The target is an HTH marR-type domain-containing protein from Actinomycetota.

Target sequence: MELTVLFDQLVRFETELWNAVDARLRRDFQLPLARFEPMKAIDEVPSCRVQDIAARLSITIGGTSKLVDRIESAGHCRRVANPRDRRSSLIELTPRGRRLLVEAGRAFDEELATRIGSAVTPRQLAQFTSVLERLRAHSAAVDGPGPLTAAAAGRSDIA

Starting binder: SQIDELRNLLIEVYRQMAGVPEELHRRHREFIAEFRGLAAEAERVAGDPAGEAEIGKKLDDYERRLFAFFDEVLDAEDKQLAKEAAAQ

Every structure we look at is a computer model, and every effect on binding is predicted from those models rather than measured.

## Mutant 1: L74F

L74F yields a binder that is predicted to grip the target less firmly than the running best, which for now is our starting design. Leu74 sits on the binder's third helix, against the target's Lys66 and Arg70. Phenylalanine keeps both neighbours and also reaches the target's Arg35 and Leu67. But look along the helix: the binder's Phe70 leaves the target's Gly63, and its Asp71 loses a salt bridge to Arg70. Perhaps the ring makes room for itself at their expense. We keep leucine.

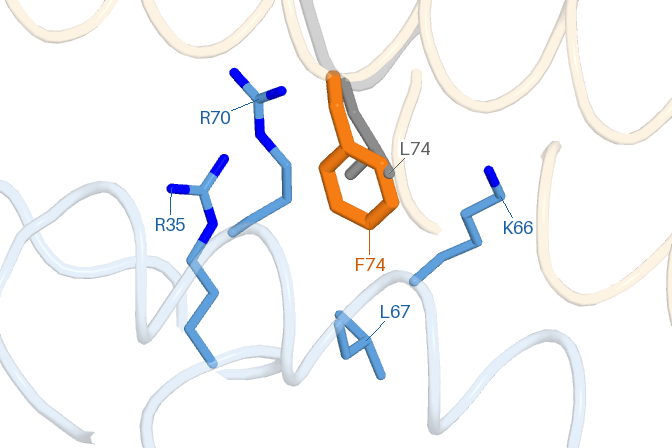
L74F beside the target's Arg35, Lys66, Leu67 and Arg70, with the old side chain in gray, the new one in orange and target residues in blue. The close-ups each come from a single predicted structure, whose polar contacts are dashed; some don't hold up in repeat predictions, and the text doesn't count them.

## Mutant 2: F67E

F67E appears, in the model, to improve binding to the target. Phe67, also on the third helix, rests against the target's Gly62 and Lys66. Glutamate preserves that packing and adds hydrogen bonds to the target's Thr60 and to the backbone of Gly63. Glycine leaves the backbone accessible, and a carboxylate can plausibly take advantage of that where a phenyl ring cannot.

The binder's first helix changes partners too. Its Glu12 gives up Thr60, while Glu5 and Leu9 settle against the target's Ile59 and Asn8 hydrogen-bonds to the backbone of the target's Ser58. Keep that trio in mind. We carry F67E forward as the running best.

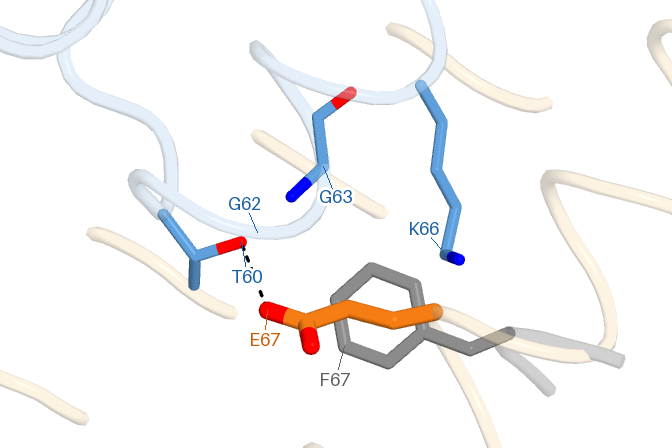
F67E with the target's Thr60, Gly62, Gly63 and Lys66.

## Mutant 3: D4E

Carrying D4E, the binder is essentially unchanged in predicted binding relative to the running best. Asp4, near the start of the first helix, touches the target's Pro147, and glutamate does the same. The charge is conserved and the extra methylene finds no new partner, so we stay with aspartate.

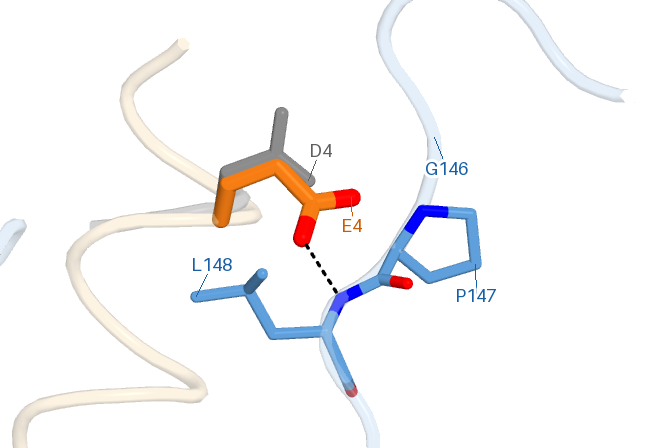
D4E near the target's Gly146, Pro147 and Leu148.

## Mutant 4: L9Y

Next comes L9Y, a predicted regression from the running best. The binder's Leu9 makes a hydrophobic contact with Ile59 in a target loop. Tyrosine lies against the target's Gly63 instead, and the binder's Glu5 and Asn8 lose their hold on Ile59 and Ser58. Further along, its Gln16 trades a hydrogen bond to the target's Arg35 for packing on Leu67. The larger ring seems a poor match for the spot leucine fills, and we set it aside.

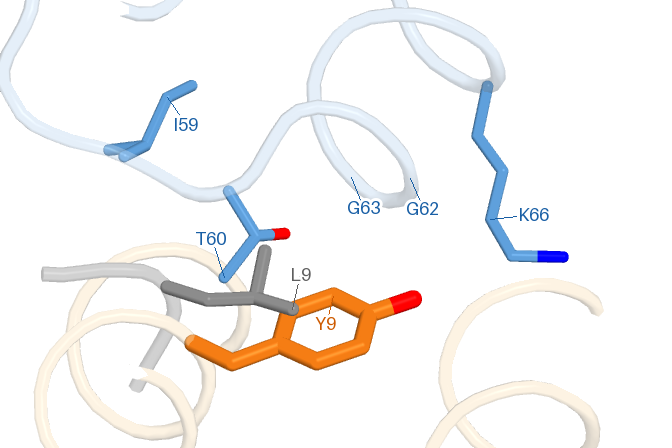
L9Y with the target's Ile59, Thr60, Gly62, Gly63 and Lys66.

## Mutant 5: R15G

In the R15G variant, predicted recognition of the target is far poorer. Arg15, on the binder's first helix, lies against the target's Trp18, a natural partner for arginine's long chain and flat, charged tip. It also sits near the target's Arg155, so you might expect some relief from removing a like charge.

Glycine, though, makes no lasting contact, and the whole binder shifts. Its Glu5, Asn8 and Leu9 leave the target loop, and its Glu12 returns to Thr60. Losing the tryptophan contact probably matters, and glycine may also loosen the helix; this mutant cannot separate the two. Arginine stays.

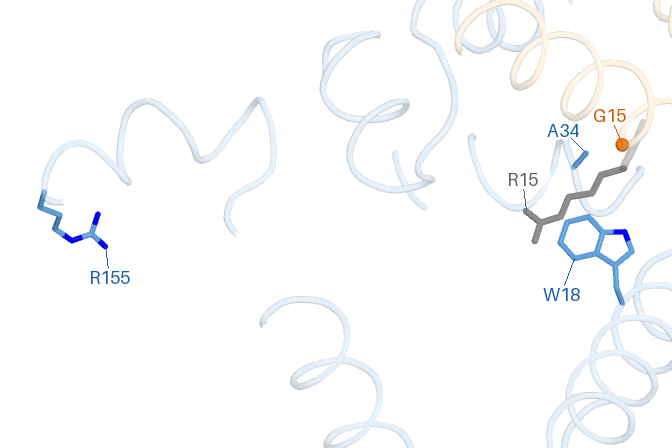
R15G with the target's Trp18, Ala34 and Arg155.

## Mutant 6: D71N

We now set D71N against the running best, and its predicted binding comes out about equivalent. Asp71, on the third helix, forms salt bridges with the target's Lys66 and Arg70. Asparagine gives up both, but still packs against Lys66, keeps a backbone hydrogen bond to Arg70, and adds a side-chain hydrogen bond to that arginine. A neutral polar group is apparently enough here. With nothing gained, we retain aspartate.

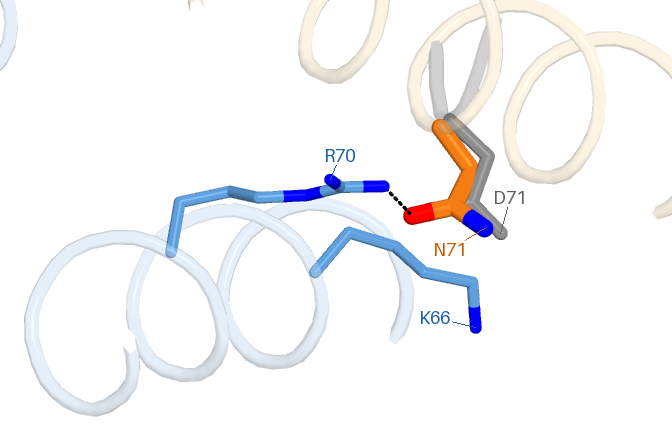
D71N with the target's Lys66 and Arg70.

## Mutant 7: L74F

L74F, this time on top of F67E, yields a binder expected to grip the target much less firmly than the running best. Leucine here touches the target's Lys66, Leu67 and Arg70, and phenylalanine touches the same residues. Yet the binder moves, and its Glu5, Asn8 and Leu9 lose their contacts with the target's Ser58 and Ile59. My reading is that fitting the ring in displaces the binder, with the cost paid on another helix. Notice that an unchanged set of neighbours need not mean an unchanged fit. We keep leucine.

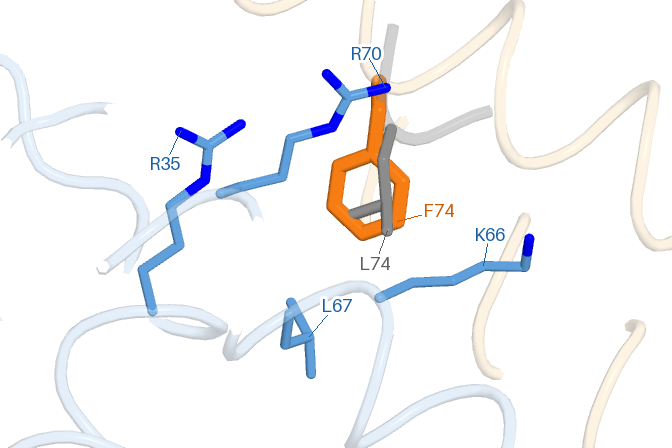
L74F in the F67E background, with the target's Arg35, Lys66, Leu67 and Arg70.

## Mutant 8: L74Y

L74Y appears to impair predicted binding severely. Where the binder's leucine nestles among the target's Lys66, Leu67 and Arg70, tyrosine brings a ring and a hydroxyl. The model no longer places the binder reliably, so I have no new contacts to describe. Too much bulk would fit with what phenylalanine does, but that is an inference. The running best stands.

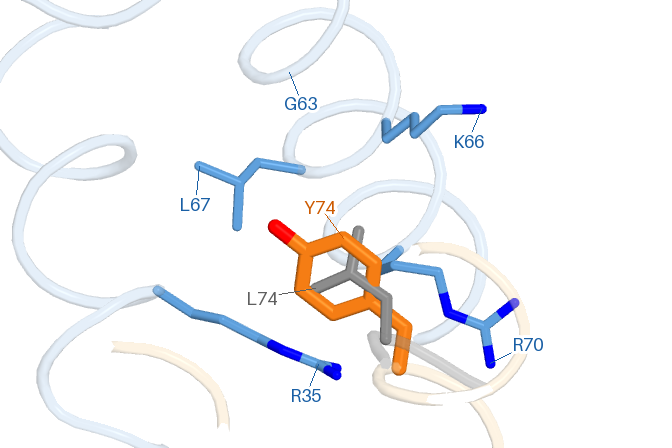
L74Y with the target's Arg35, Gly63, Lys66, Leu67 and Arg70.

## Mutant 9: A68P

Carrying A68P, the binder is impaired in predicted binding relative to the running best. The binder's Ala68 only grazes the target's Lys66, as does proline, and the mutant even picks up a little packing elsewhere. So the contacts do not explain the loss. Proline lacks the backbone hydrogen that a helix relies on, and it may strain the third helix right beside Glu67. We leave alanine in place.

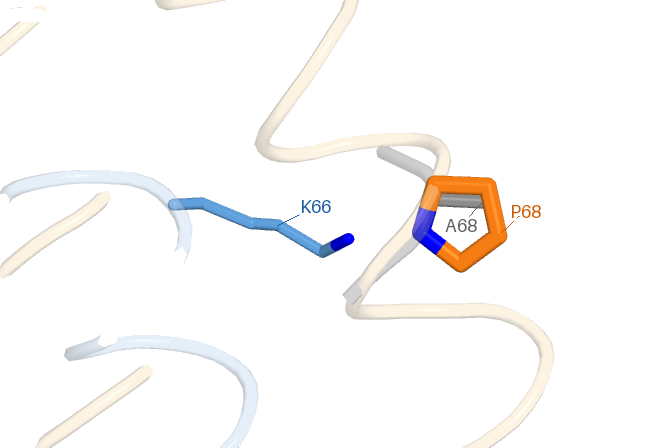
A68P near the target's Lys66.

## Mutant 10: A18V

Our next entry is A18V, a predicted improvement on the running best. The binder's Ala18 lies in the loop after the first helix and scarcely reaches the target's Arg26. Valine, with two more carbons, packs against it, and the backbone of the binder's Arg15 gains a hydrogen bond to the same residue. An arginine offers a long stem as well as a charge, and a small hydrophobic group likely suits that surface. The running best now carries F67E+A18V.

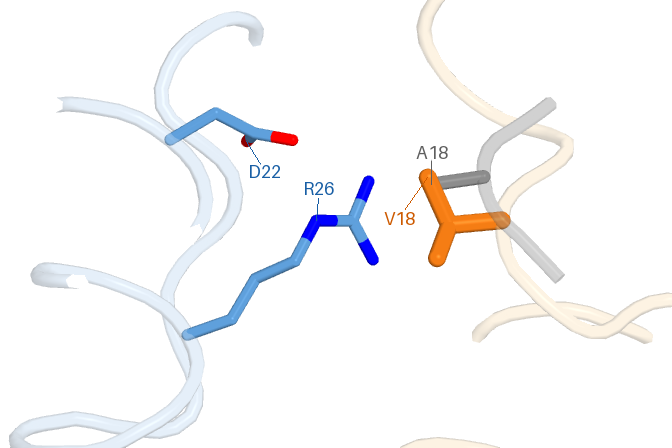
A18V with the target's Asp22 and Arg26.

## Mutant 11: Y14E

In the Y14E variant, predicted recognition of the target is intact, at about the level of the running best. Neither tyrosine nor glutamate at this first-helix position holds a consistent contact with the target. The binder's Glu67 gains some packing on the target's Gly63, to no evident effect. Even a drastic change of chemistry can pass unnoticed when the side chain has no partner. We keep tyrosine.

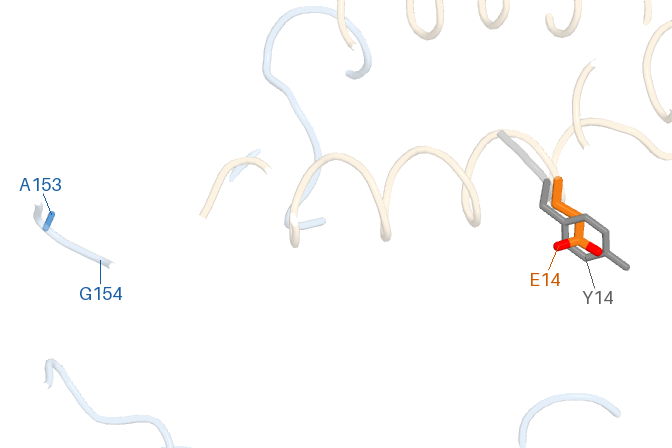
Y14E with the target's Ala153 and Gly154.

## Mutant 12: Q88R

When Q88R is compared with the running best, its computed binding is judged about the same. Gln88, the binder's last residue, just brushes the target's Arg27 and Gln30. Arginine makes a hydrogen bond to the backbone of Arg27. A bond at an exposed, probably mobile chain end competes with water and may be worth little. We do not adopt it.

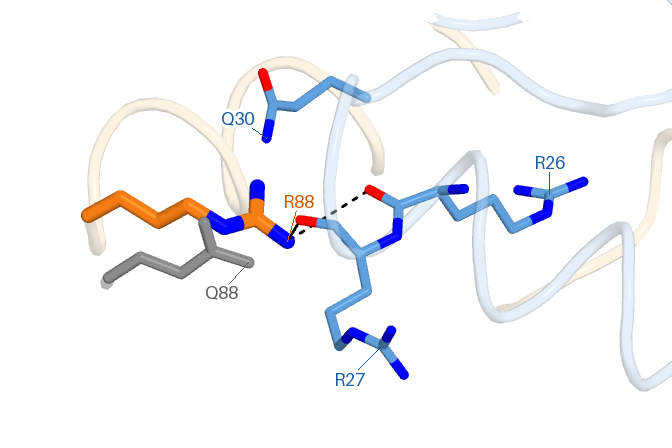
Q88R with the target's Arg26, Arg27 and Gln30.

## Mutant 13: L74I

L74I yields a binder that, according to the prediction, holds the target less firmly than the running best. Isoleucine keeps the target's Leu67 and Arg70 but loses Lys66, and the binder's Asp71 loses its salt bridge to that lysine. Since D71N tolerates losing that bridge, I would look first to the packing. Isoleucine is the same size as leucine but branches closer to the backbone. Taken with the aromatic mutants, this suggests that the site is selective for shape as well as size. Leucine stays.

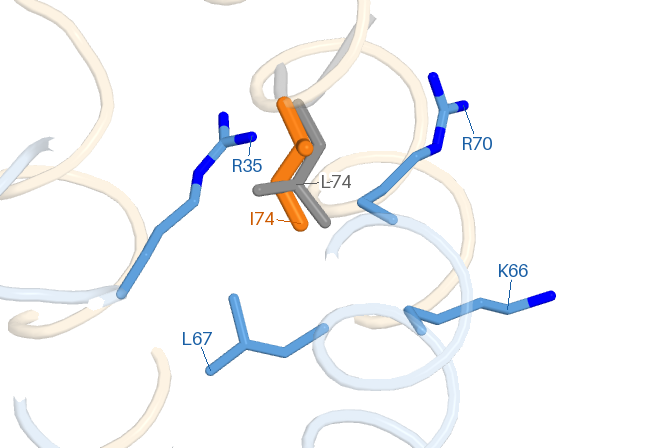
L74I with the target's Arg35, Lys66, Leu67 and Arg70.

## Mutant 14: L9T

L9T appears to weaken modelled binding to the target. The shorter, more polar threonine gives up leucine's contact with the target's Ile59 and only skims Thr60. The binder's Glu5 and Asn8 let go of the loop as well, and although its Glu12 moves in on Ile59 and Thr60, that does not seem to compensate. Both a larger and a smaller residue lose Ile59, which points to leucine's reach and hydrophobic shape as the useful features. We keep it.

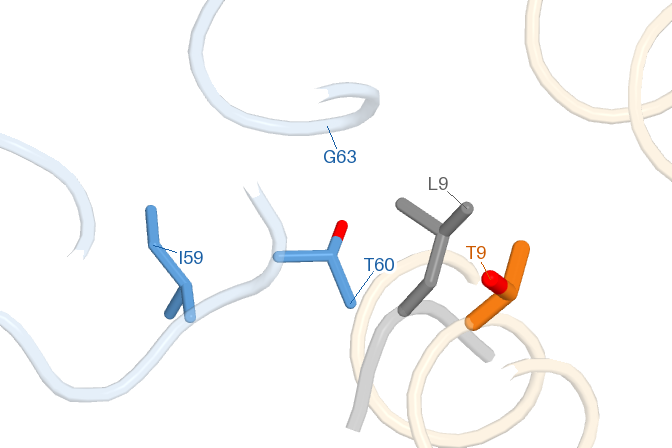
L9T with the target's Ile59, Thr60 and Gly63.

## Mutant 15: R7K

Carrying R7K, the binder is about level with the running best in predicted binding. Arg7, on the first helix, has no persistent partner on the target, and neither does lysine. The positive charge is preserved, and a new contact between the binder's Glu5 and the target's Thr60 makes no clear difference. We retain arginine.

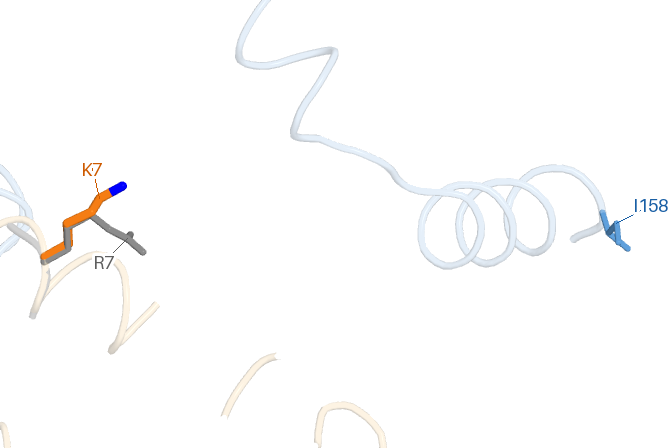
R7K with the target's Ile158.

## What this target wants

Our best design overall is F67E+A18V, with a confidently modelled interface and better predicted binding than the start.

Final binder: SQIDELRNLLIEVYRQMVGVPEELHRRHREFIAEFRGLAAEAERVAGDPAGEAEIGKKLDDYERRLEAFFDEVLDAEDKQLAKEAAAQ

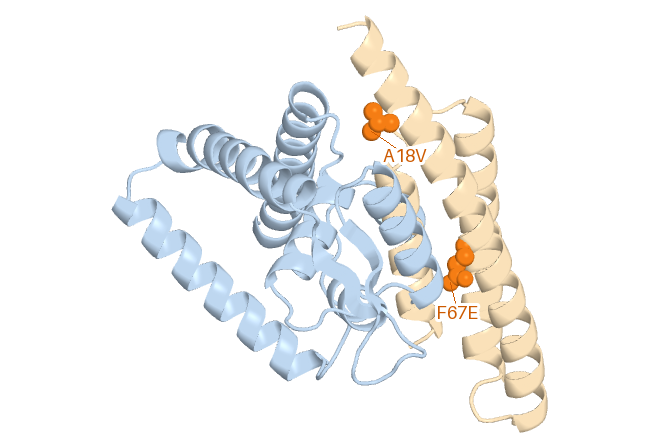
The final complex, with the target in pale blue, the binder in pale orange and the side chains that differ from the start as orange spheres.

So what do the predictions favor? On the binder's first helix, they favor leucine at 9 against the target's Ile59, accompanied by Glu5 and Asn8 along the same loop, and arginine at 15 against the target's Trp18. In the binder's following loop, they favor a small hydrophobic side chain, valine at 18, on the target's Arg26.

On the third helix, they favor glutamate at 67, hydrogen-bonding to the target's Thr60 and Gly63 backbone, and leucine at 74 among the target's Lys66, Leu67 and Arg70. The binder's Asp75, Glu77 and Asp78 pair with the target's arginines at 26, 35 and 70, though no mutant tests those acids. At binder position 71, either aspartate or asparagine serves, and positions 4, 7, 14 and 88 each tolerate the one substitution tried.

The predictions argue against aromatic rings or isoleucine at binder position 74, tyrosine or threonine at 9, glycine at 15 and proline at 68. Above all, they favor side chains that fit their own site while leaving the contacts on both helices in place.